Redesigning a minibinder against a DUF2147 protein

The target was a DUF2147 domain-containing protein from Cytophagales: MLLLICSLFTYSLSPPAPQDIVGTWVNSEQNAHIEIYRDGDTYAGKIVWLKEPTNDQGEPWRDRNNPDESLQGRTIMGMPVLTGLRYDDGEYVDGTLYSAKQGGYADCDAELKSPDELELSISYSWLFSTTRTWTRL

The starting binder had 65 residues: SEDQMKKAEKQLKGMSDQEKMQYMRQNEEKFRKAKEKVQANGDDDEDAVEALALPAVLAQSFDVI

This is the structural model for those sequences.
């Protein structure tokens, strides 16, 4: 009886391909879904679902905390939150992440830890960095 | 530094998210100077390290919404 060592034939974790980040992701707080898509030579992300899509008056939430006054009237639904991620040797680098909660932008790199787990490395400007994990929908 | 983080958390208590970010924007130069001092002197500059505690707490909760 031949014993097959299946682990030798199923195992080579290749680095992700550039398009592997594409799809819909659940954020760390599980209160938004972000669609990541190719935008020219980089990857971008926009909000496509909110746990609470409207306020107590039935109106869509707006980006009122944005430091750019001209953007404060836009709806949070559909707005860009991730821009400029550039694929580089198995990682996604030099992106920007926006927080409507805080009204602030941070530098962002990303790495697929698995096909369904995206780790964001967030550098909050000239201060500190942290990590967040998004899960593929 | 743990005591400094607890002080920052207490200072943030009762502020809305908008108020926190407005405070960050209004004090941006203060925080930039504090970071430069820490980069030059390390953690020995207690006033500079303390000034960065509040921004550090805010960074820990950064998310799109």
């Amino acid at each position: 009886m031949l014993l097959l060592i299946c682990s030798l034939f199923t195992y080579s974790l290749s680095p992700p391909a550039p398009q592997d980040i594409v799809g819909t992701w659940v954020n760390s707080e599980q209160n938004a879904h972000i669609e990541i898509y190719r935008d020219g030579d980089t990857y971008a992300g926009k909000i496509v679902w909110l746990k609470e899509p409207t306020n107590d008056q039935g109106e869509p939430w707006r980006d009122r905390n944005n430091p750019d006054e001209s953007l404060q009237g836009r709806t949070i639904m559909g707005m860009p939150v991730l821009t400029g991620l550039r694929y580089d040797d198995g990682e996604y680098v030099d992106g920007t992440l926006y927080s409507a909660k805080q009204g602030g932008y941070a530098d962002c790199d990303a790495e697929l830890k698995s096909p369904d787990e995206l780790e964001l490395s967030i550098s909050y400007s000239w201060l500190f960095s942290t990590t967040r994990t998004w899960t593929r929908l | 530094s743990e005591d400094q983080m607890k002080k920052a958390e207490k200072q943030l208590k009762g502020m809305s998210d908008q108020e926190k970010m407005q405070y960050m924007r209004q004090n941006e130069e203060k925080f930039r100077k504090a970071k430069e001092k820490v980069q030059a002197n390390g953690d020995d500059d207690e006033d500079a390290v303390e000034a960065l505690a509040l921004p550090a707490v805010l960074a820990q909760s950064f998310d799109v919404i």

The target site combined strands bearing Ile34, Val81, Leu97, Ser99, Ile122, Arg132 and Trp134 with loops that included Glu29, Lys101, Gln102 and an aromatic-rich stretch from Tyr124 to Phe128. All structures and binding changes were computed by modelling each variant's interface, and none was measured.

Round 1 changed binder alanine 59 to leucine in helix 3. The starting design had no reliable placement on the target, so the alanine had no assignable contacts. With this swap, affinity was predicted to stay put. The placement remained uncertain, and the starting design stayed the current lead.

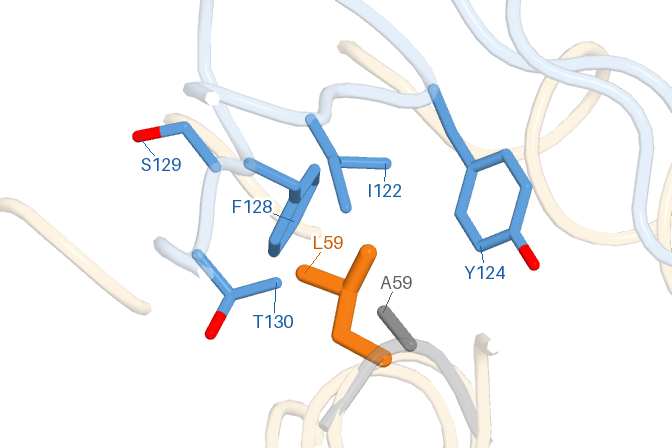
Alanine 59 to leucine, with the old side chain gray, the new one orange and target residues, including Ile122 and Tyr124, blue. Dashes in these pictures mark polar contacts in a single prediction; only those that persist from model to model count as bonds in the text.

Round 2 changed valine 64 to serine in the binder's tail loop, again with no known contacts. The variant seemed, in the model, to bind less strongly than the current lead. It too lacked a settled position, leaving no contacts to explain the drop.

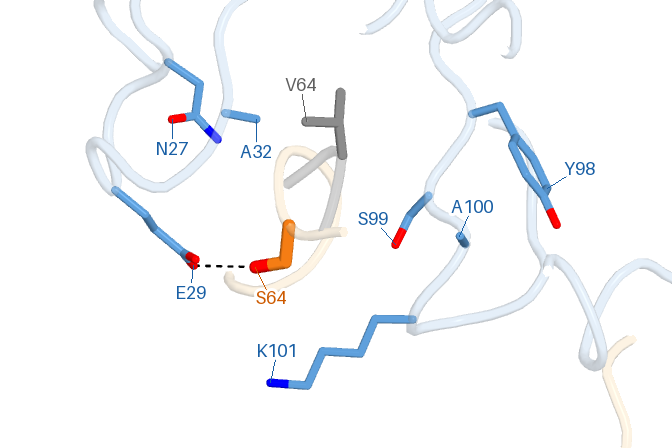
Valine 64 to serine, with target Tyr98, Ser99 and Ala100.

Round 3 changed the neighbouring aspartate 63 to serine. As a result, a great deal of predicted affinity was gained, and this became the current lead. The binder now docked convincingly, its Ser63 backbone hydrogen bonding to target Ser99. Removing a negative charge near target Glu29 may have let the tail settle.

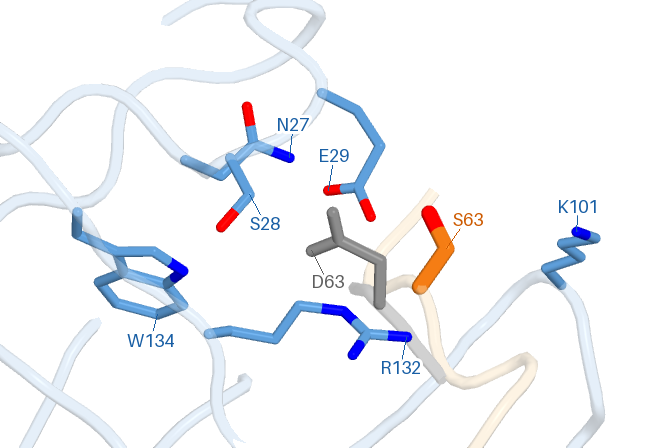
Aspartate 63 to serine, with target Glu29, Lys101 and Arg132.

Round 4 changed arginine 25 to methionine in helix 2. The arginine had touched target Pro67 and hydrogen bonded to the Gly103 backbone. With methionine in place, the modelled binder plausibly bound about the same, and the swap was not kept. The Pro67 contact survived, suggesting that the hydrogen bond was dispensable.

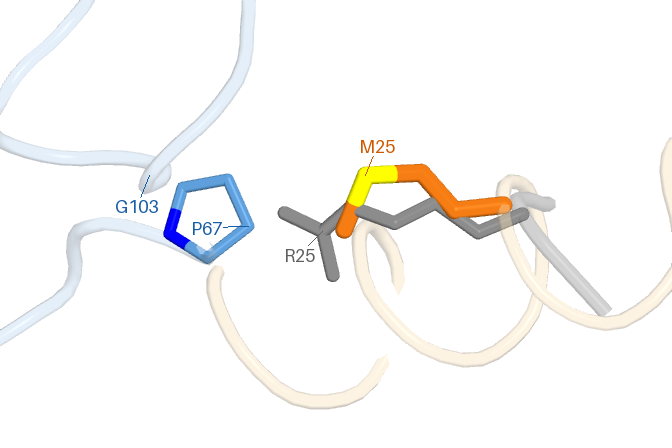
Arginine 25 to methionine, with target Pro67 and Gly103.

Round 5 changed proline 55 to glutamine in helix 3, where the proline had rested against target Tyr124 and Ser125. Affinity was expected to fall sharply. The binder lost its defined placement, perhaps because a polar amide suited this aromatic loop poorly.

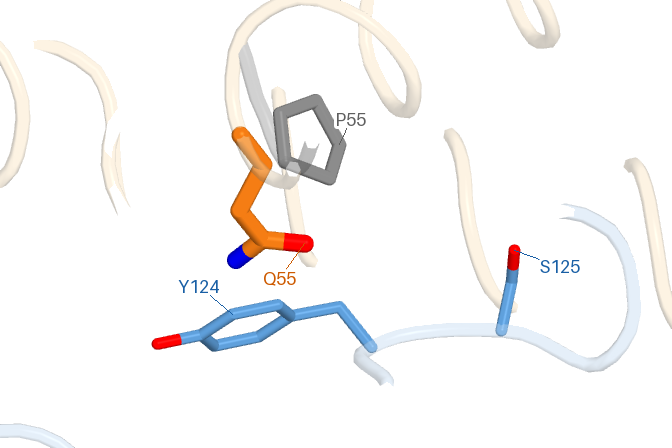
Proline 55 to glutamine, with target Tyr124 and Ser125.

Round 6 combined proline 55 to tyrosine, leucine 58 to asparagine and valine 64 to tyrosine. The proline and leucine had touched target Tyr124, and the valine Val81, Leu97 and Trp134. This variant appeared to bind far less strongly in the prediction. No dependable docking emerged. Crowding or lost hydrophobic contact could have been responsible, but no swap was isolated.

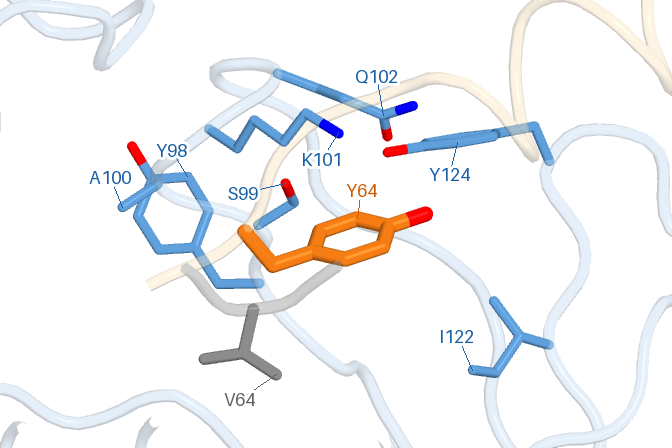
Valine 64 to tyrosine, laid onto the earlier design's pose, with target Tyr98, Ile122 and Tyr124.

Round 7 combined methionine 21 to leucine, arginine 25 to glutamine, leucine 58 to glutamate and isoleucine 65 to threonine. On the target, the methionine and leucine had met Gln102 and Tyr124, the arginine Pro67, and the isoleucine Asn31, Ala32 and Leu50. Together the swaps cost much of the computed affinity. The placement became uncertain, possibly because two hydrophobic contact residues had turned polar.

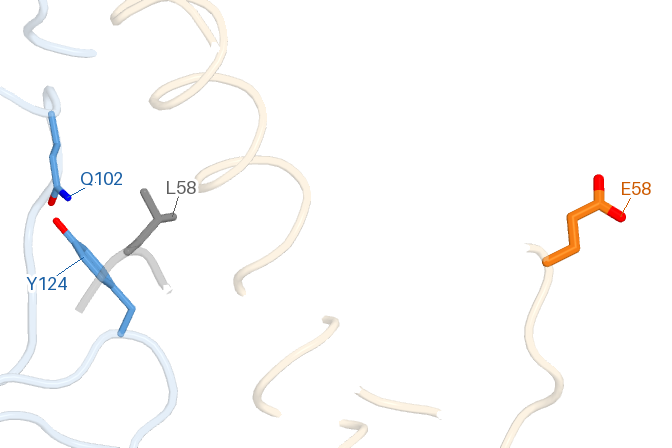
Leucine 58 to glutamate, laid onto the earlier design's pose, with target Gln102 and Tyr124.

Round 8 combined aspartate 17 to serine, arginine 25 to methionine and isoleucine 65 to phenylalanine. The aspartate had touched target Gln102, and the others sat as before. With these in place, the binder plausibly bound worse, by the model's estimate. Binder Phe65 lay against target Leu50, Trp61 and Ile76, while binder Gln18 and Met21 lost contacts. The larger ring may have displaced the tail, though its share was unclear.

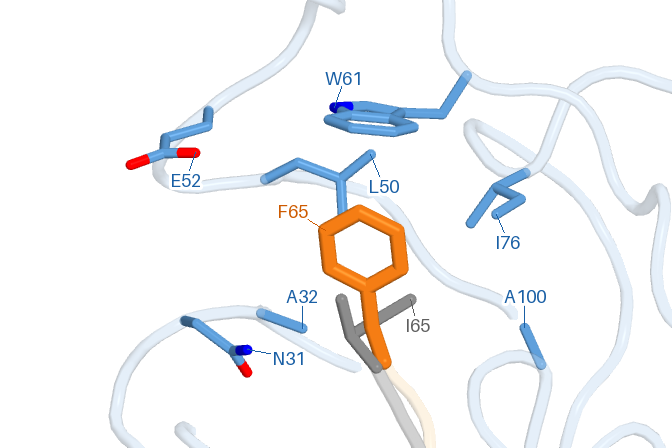
Isoleucine 65 to phenylalanine, with target Leu50, Trp61 and Ile76.

Round 9 changed methionine 21 to histidine in helix 2. The methionine had nestled against target Gln102, Gly104 and Tyr124. Affinity was predicted to decrease steeply. The histidine hydrogen bonded to Tyr124, but binder Gln18 and Arg25 lost their bonds to the target backbone. A rigid polar ring probably fitted poorly where a flexible hydrophobic chain had been.

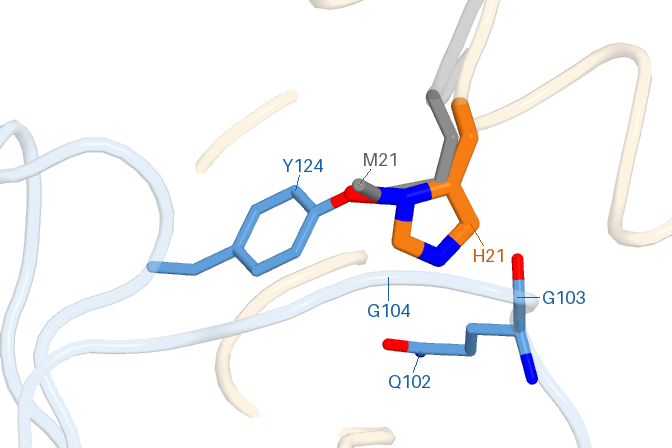
Methionine 21 to histidine, with target Gln102, Gly104 and Tyr124.

Round 10 combined leucine 52 to lysine, leucine 58 to tyrosine, phenylalanine 62 to isoleucine and valine 64 to isoleucine. The leucines had touched target Phe128 and Tyr124 respectively, and both tail residues had covered the strands around target Leu97. The modelled variant seemed to bind far more weakly. It could not be placed reliably, and the loss could not be traced to one swap.

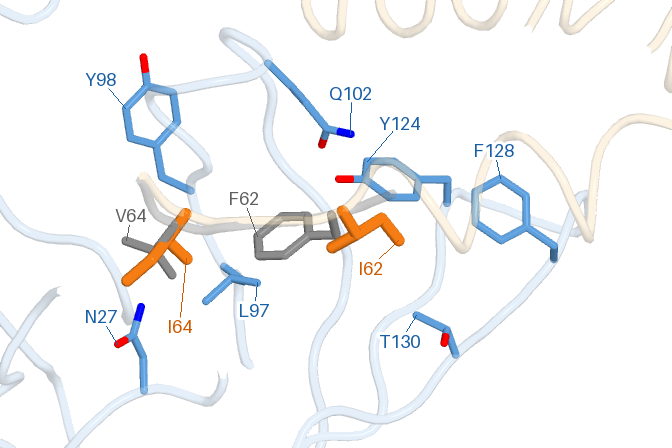
Phenylalanine 62 and valine 64 each to isoleucine, with target Leu97, Tyr98 and Tyr124.

Round 11 combined proline 55 to methionine, alanine 59 to leucine and serine 63 to aspartate. The proline had met target Tyr124, the alanine had grazed Ile122 and its neighbours, and the serine had bonded to Ser99. A large loss of predicted affinity resulted. Docking was again uncertain, and round 3 made the restored aspartate the likeliest cause.

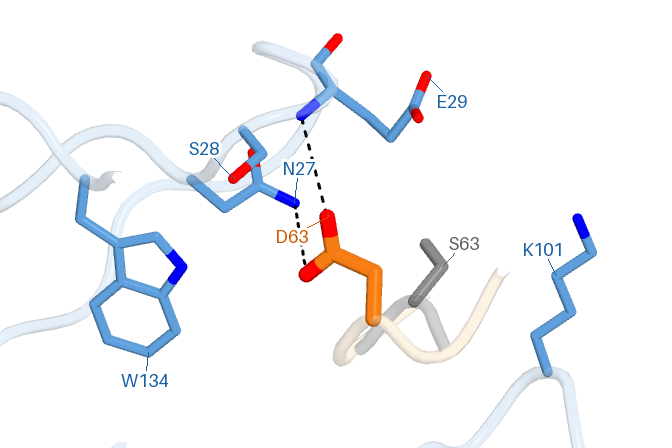
Serine 63 to aspartate, with target Glu29, Lys101 and Trp134.

Round 12 combined glutamine 4 to alanine, arginine 25 to methionine, aspartate 47 to glutamate and alanine 59 to leucine. Only the arginine, at target Pro67 and Gly103, had made firm contact. With all four in place, the binder was predicted to bind better and became the current lead. Binder Leu59 filled the space along target Ile122 to Tyr124 and Phe128 to Thr130, while the other new residues made no lasting contact. Added hydrophobic burial was the likeliest explanation, although the leucine alone had not helped the undocked starting design.

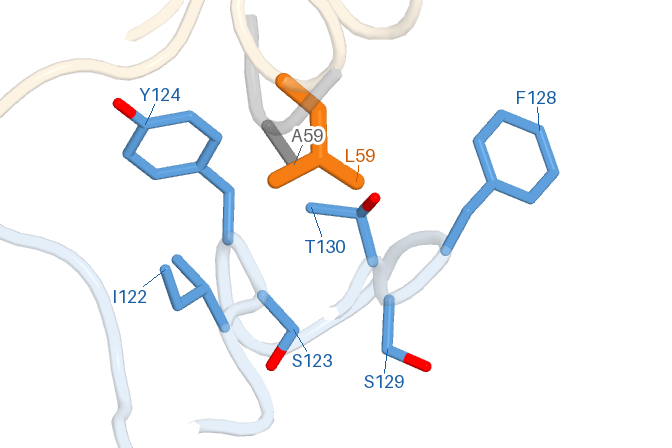
Alanine 59 to leucine, with target Ile122, Tyr124 and Phe128.

Round 13 revisited proline 55 to glutamine, with the proline now against target Leu127. Affinity was again expected to drop sharply. The glutamine reached target Phe128, but binder Lys35 let go of target Trp126, and binder Leu58 lost its bond to target Gln102. A polar group again looked ill suited to this hydrophobic loop.

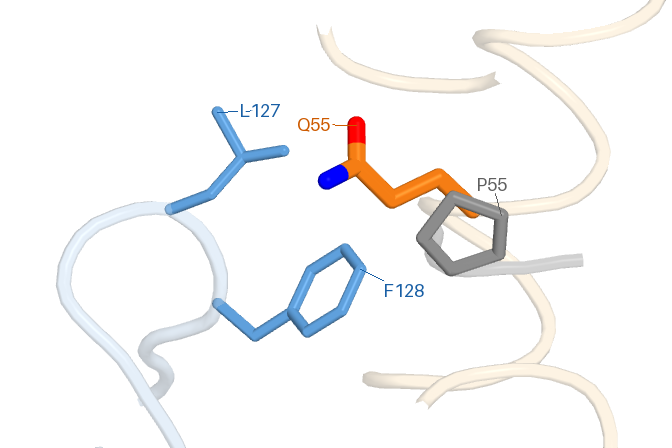
Proline 55 to glutamine, with the old binder laid onto the new pose beside target Leu127 and Phe128.

Round 14 changed phenylalanine 62 to leucine. The ring had covered target Leu97, Ser99, Ile122 and Tyr124. In the model, the variant seemed to bind about as strongly as the current lead, which was retained. The binder shifted, bringing the leucine to target Gln102 and Tyr124, and helix 2 to target Phe128. Gains and losses may have cancelled.

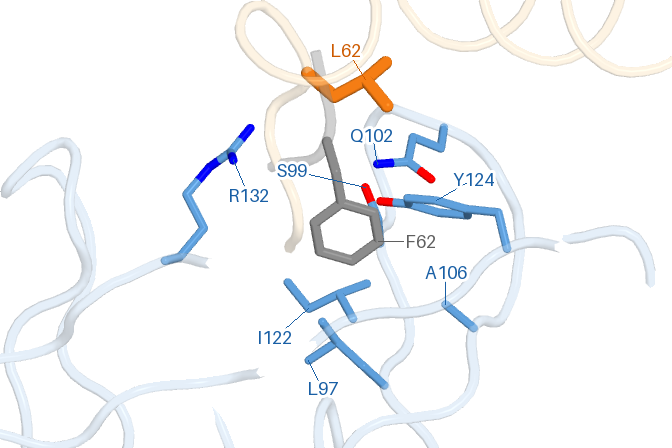
Phenylalanine 62 to leucine, with target Leu97, Gln102 and Tyr124.

Round 15 combined glutamine 60 to aspartate, serine 61 to alanine and phenylalanine 62 to methionine. The glutamine backbone had bonded to target Arg132 and the serine to Lys101 and Gln102, with the ring placed as before. Computed affinity fell heavily as a result. The binder shifted and kept its bonds to Arg132, but the alanine made no stable contact. Losing the serine's hydrogen bonds may have contributed.

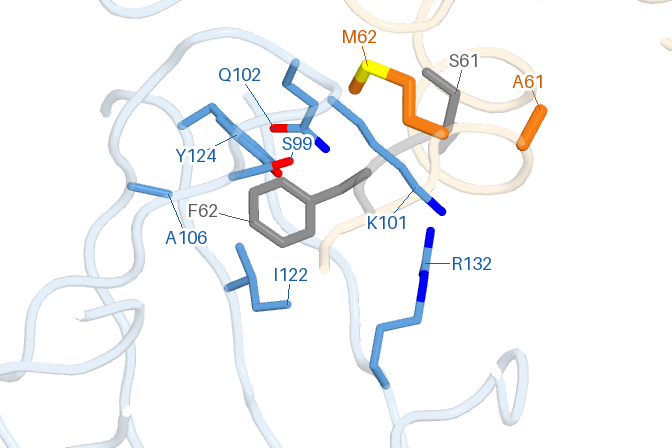
Phenylalanine 62 to methionine and serine 61 to alanine, with target Lys101, Gln102 and Arg132.

Round 16 combined binder glutamate 29 to aspartate, arginine 32 to alanine and phenylalanine 62 to leucine. The glutamate had no regular partner, the arginine had brushed target Trp126, and the ring still covered Leu97. With these in place, the modelled binder plausibly bound better, and it became the current lead. It shifted, setting its Ala32 against target Trp126 and its Met24, Glu28 and Phe31 against target Phe128. Since the leucine alone had been neutral, the helix 2 swaps probably mattered, perhaps through the small alanine making room for the tryptophan.

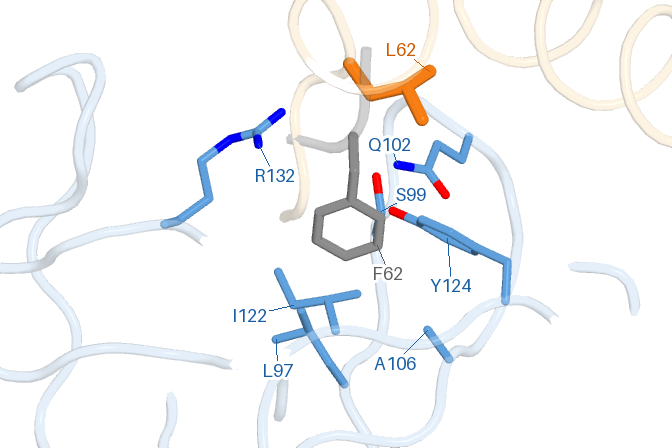
Phenylalanine 62 to leucine, with target Gln102, Tyr124 and Arg132.

Round 17 changed isoleucine 65 to glutamate. This terminal residue had by now settled among target Asn27, Ile34, Val81, Leu97 and Trp134. Affinity was predicted to decrease greatly. The glutamate only skimmed the pocket, and binder Val64 lost touch with target Leu97. Burying a charge in such nonpolar surroundings was probably too costly.

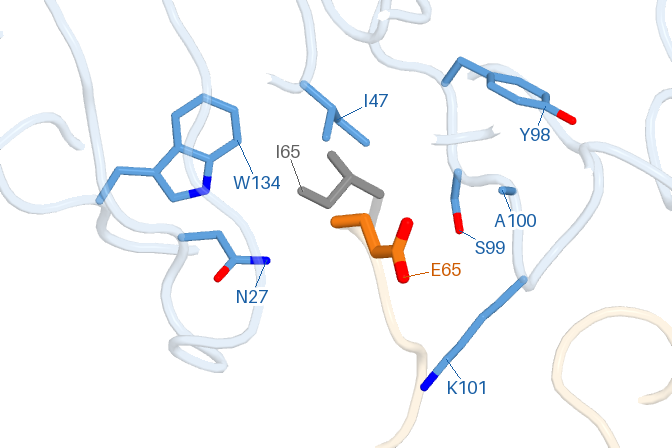
Isoleucine 65 to glutamate, with target Asn27, Lys101 and Trp134.

Round 18 changed proline 55 to methionine, with the proline now resting on target Phe128. The variant appeared to bind more strongly in the prediction and was kept. The methionine spanned target Leu127 and Phe128, and binder Met25 also reached Phe128. A longer nonpolar chain likely enclosed this loop better, a benefit that Asp63 in the binder may have masked in round 11.

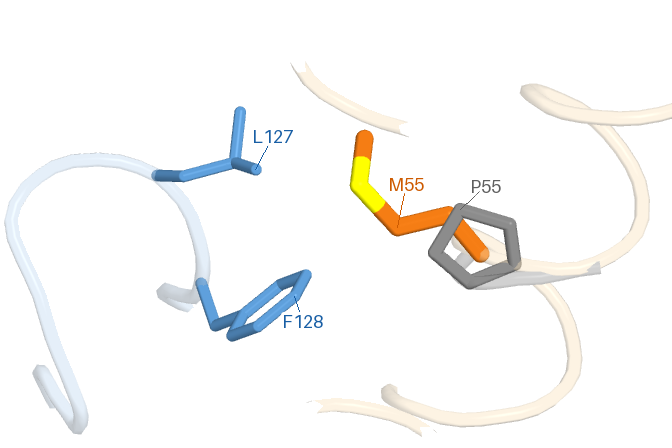
Proline 55 to methionine, with target Leu127 and Phe128.

The best design carried the swaps from rounds 3, 12, 16 and 18, and was predicted to bind far better than the start, with a confidently modelled interface: SEDAMKKAEKQLKGMSDQEKMQYMMQNEDKFAKAKEKVQANGDDDEEAVEALALMAVLLQSLSVI

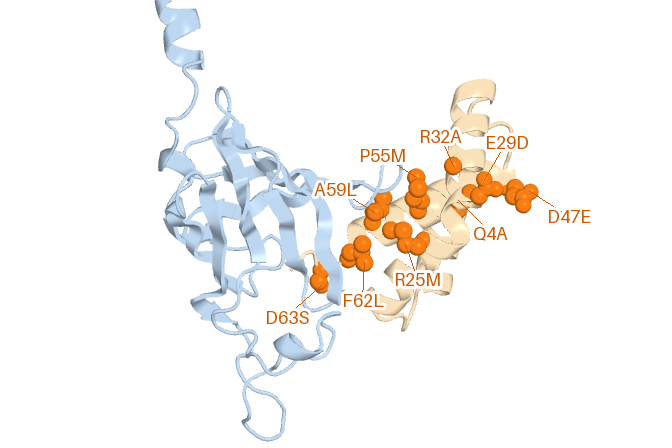
The final complex, with the target pale blue, the binder pale orange and side chains that differ from the start as orange spheres.

Overall, the predictions favored a binder that held both the target's strands and its aromatic loop. In the tail, they favored a small, uncharged serine at 63, hydrogen bonded to target Glu29, Ser99 and Gln102, followed by hydrophobic Val64 and Ile65 over the patch around target Leu97. Binder position 62 accepted phenylalanine or leucine, and its backbone joined those of 59 and 60 in bonding to target Arg132.

Along the helices, the predictions favored methionine at 21 against target Tyr124, methionine at 55 and leucine at 59 around target Phe128, and possibly alanine at 32 beside target Trp126. They disfavored a negative charge at binder positions 63 or 65, glutamine at 55, histidine at 21 and serine at 64. Replacing binder Leu58 or Ser61 also looked risky, though that evidence came only from combined swaps.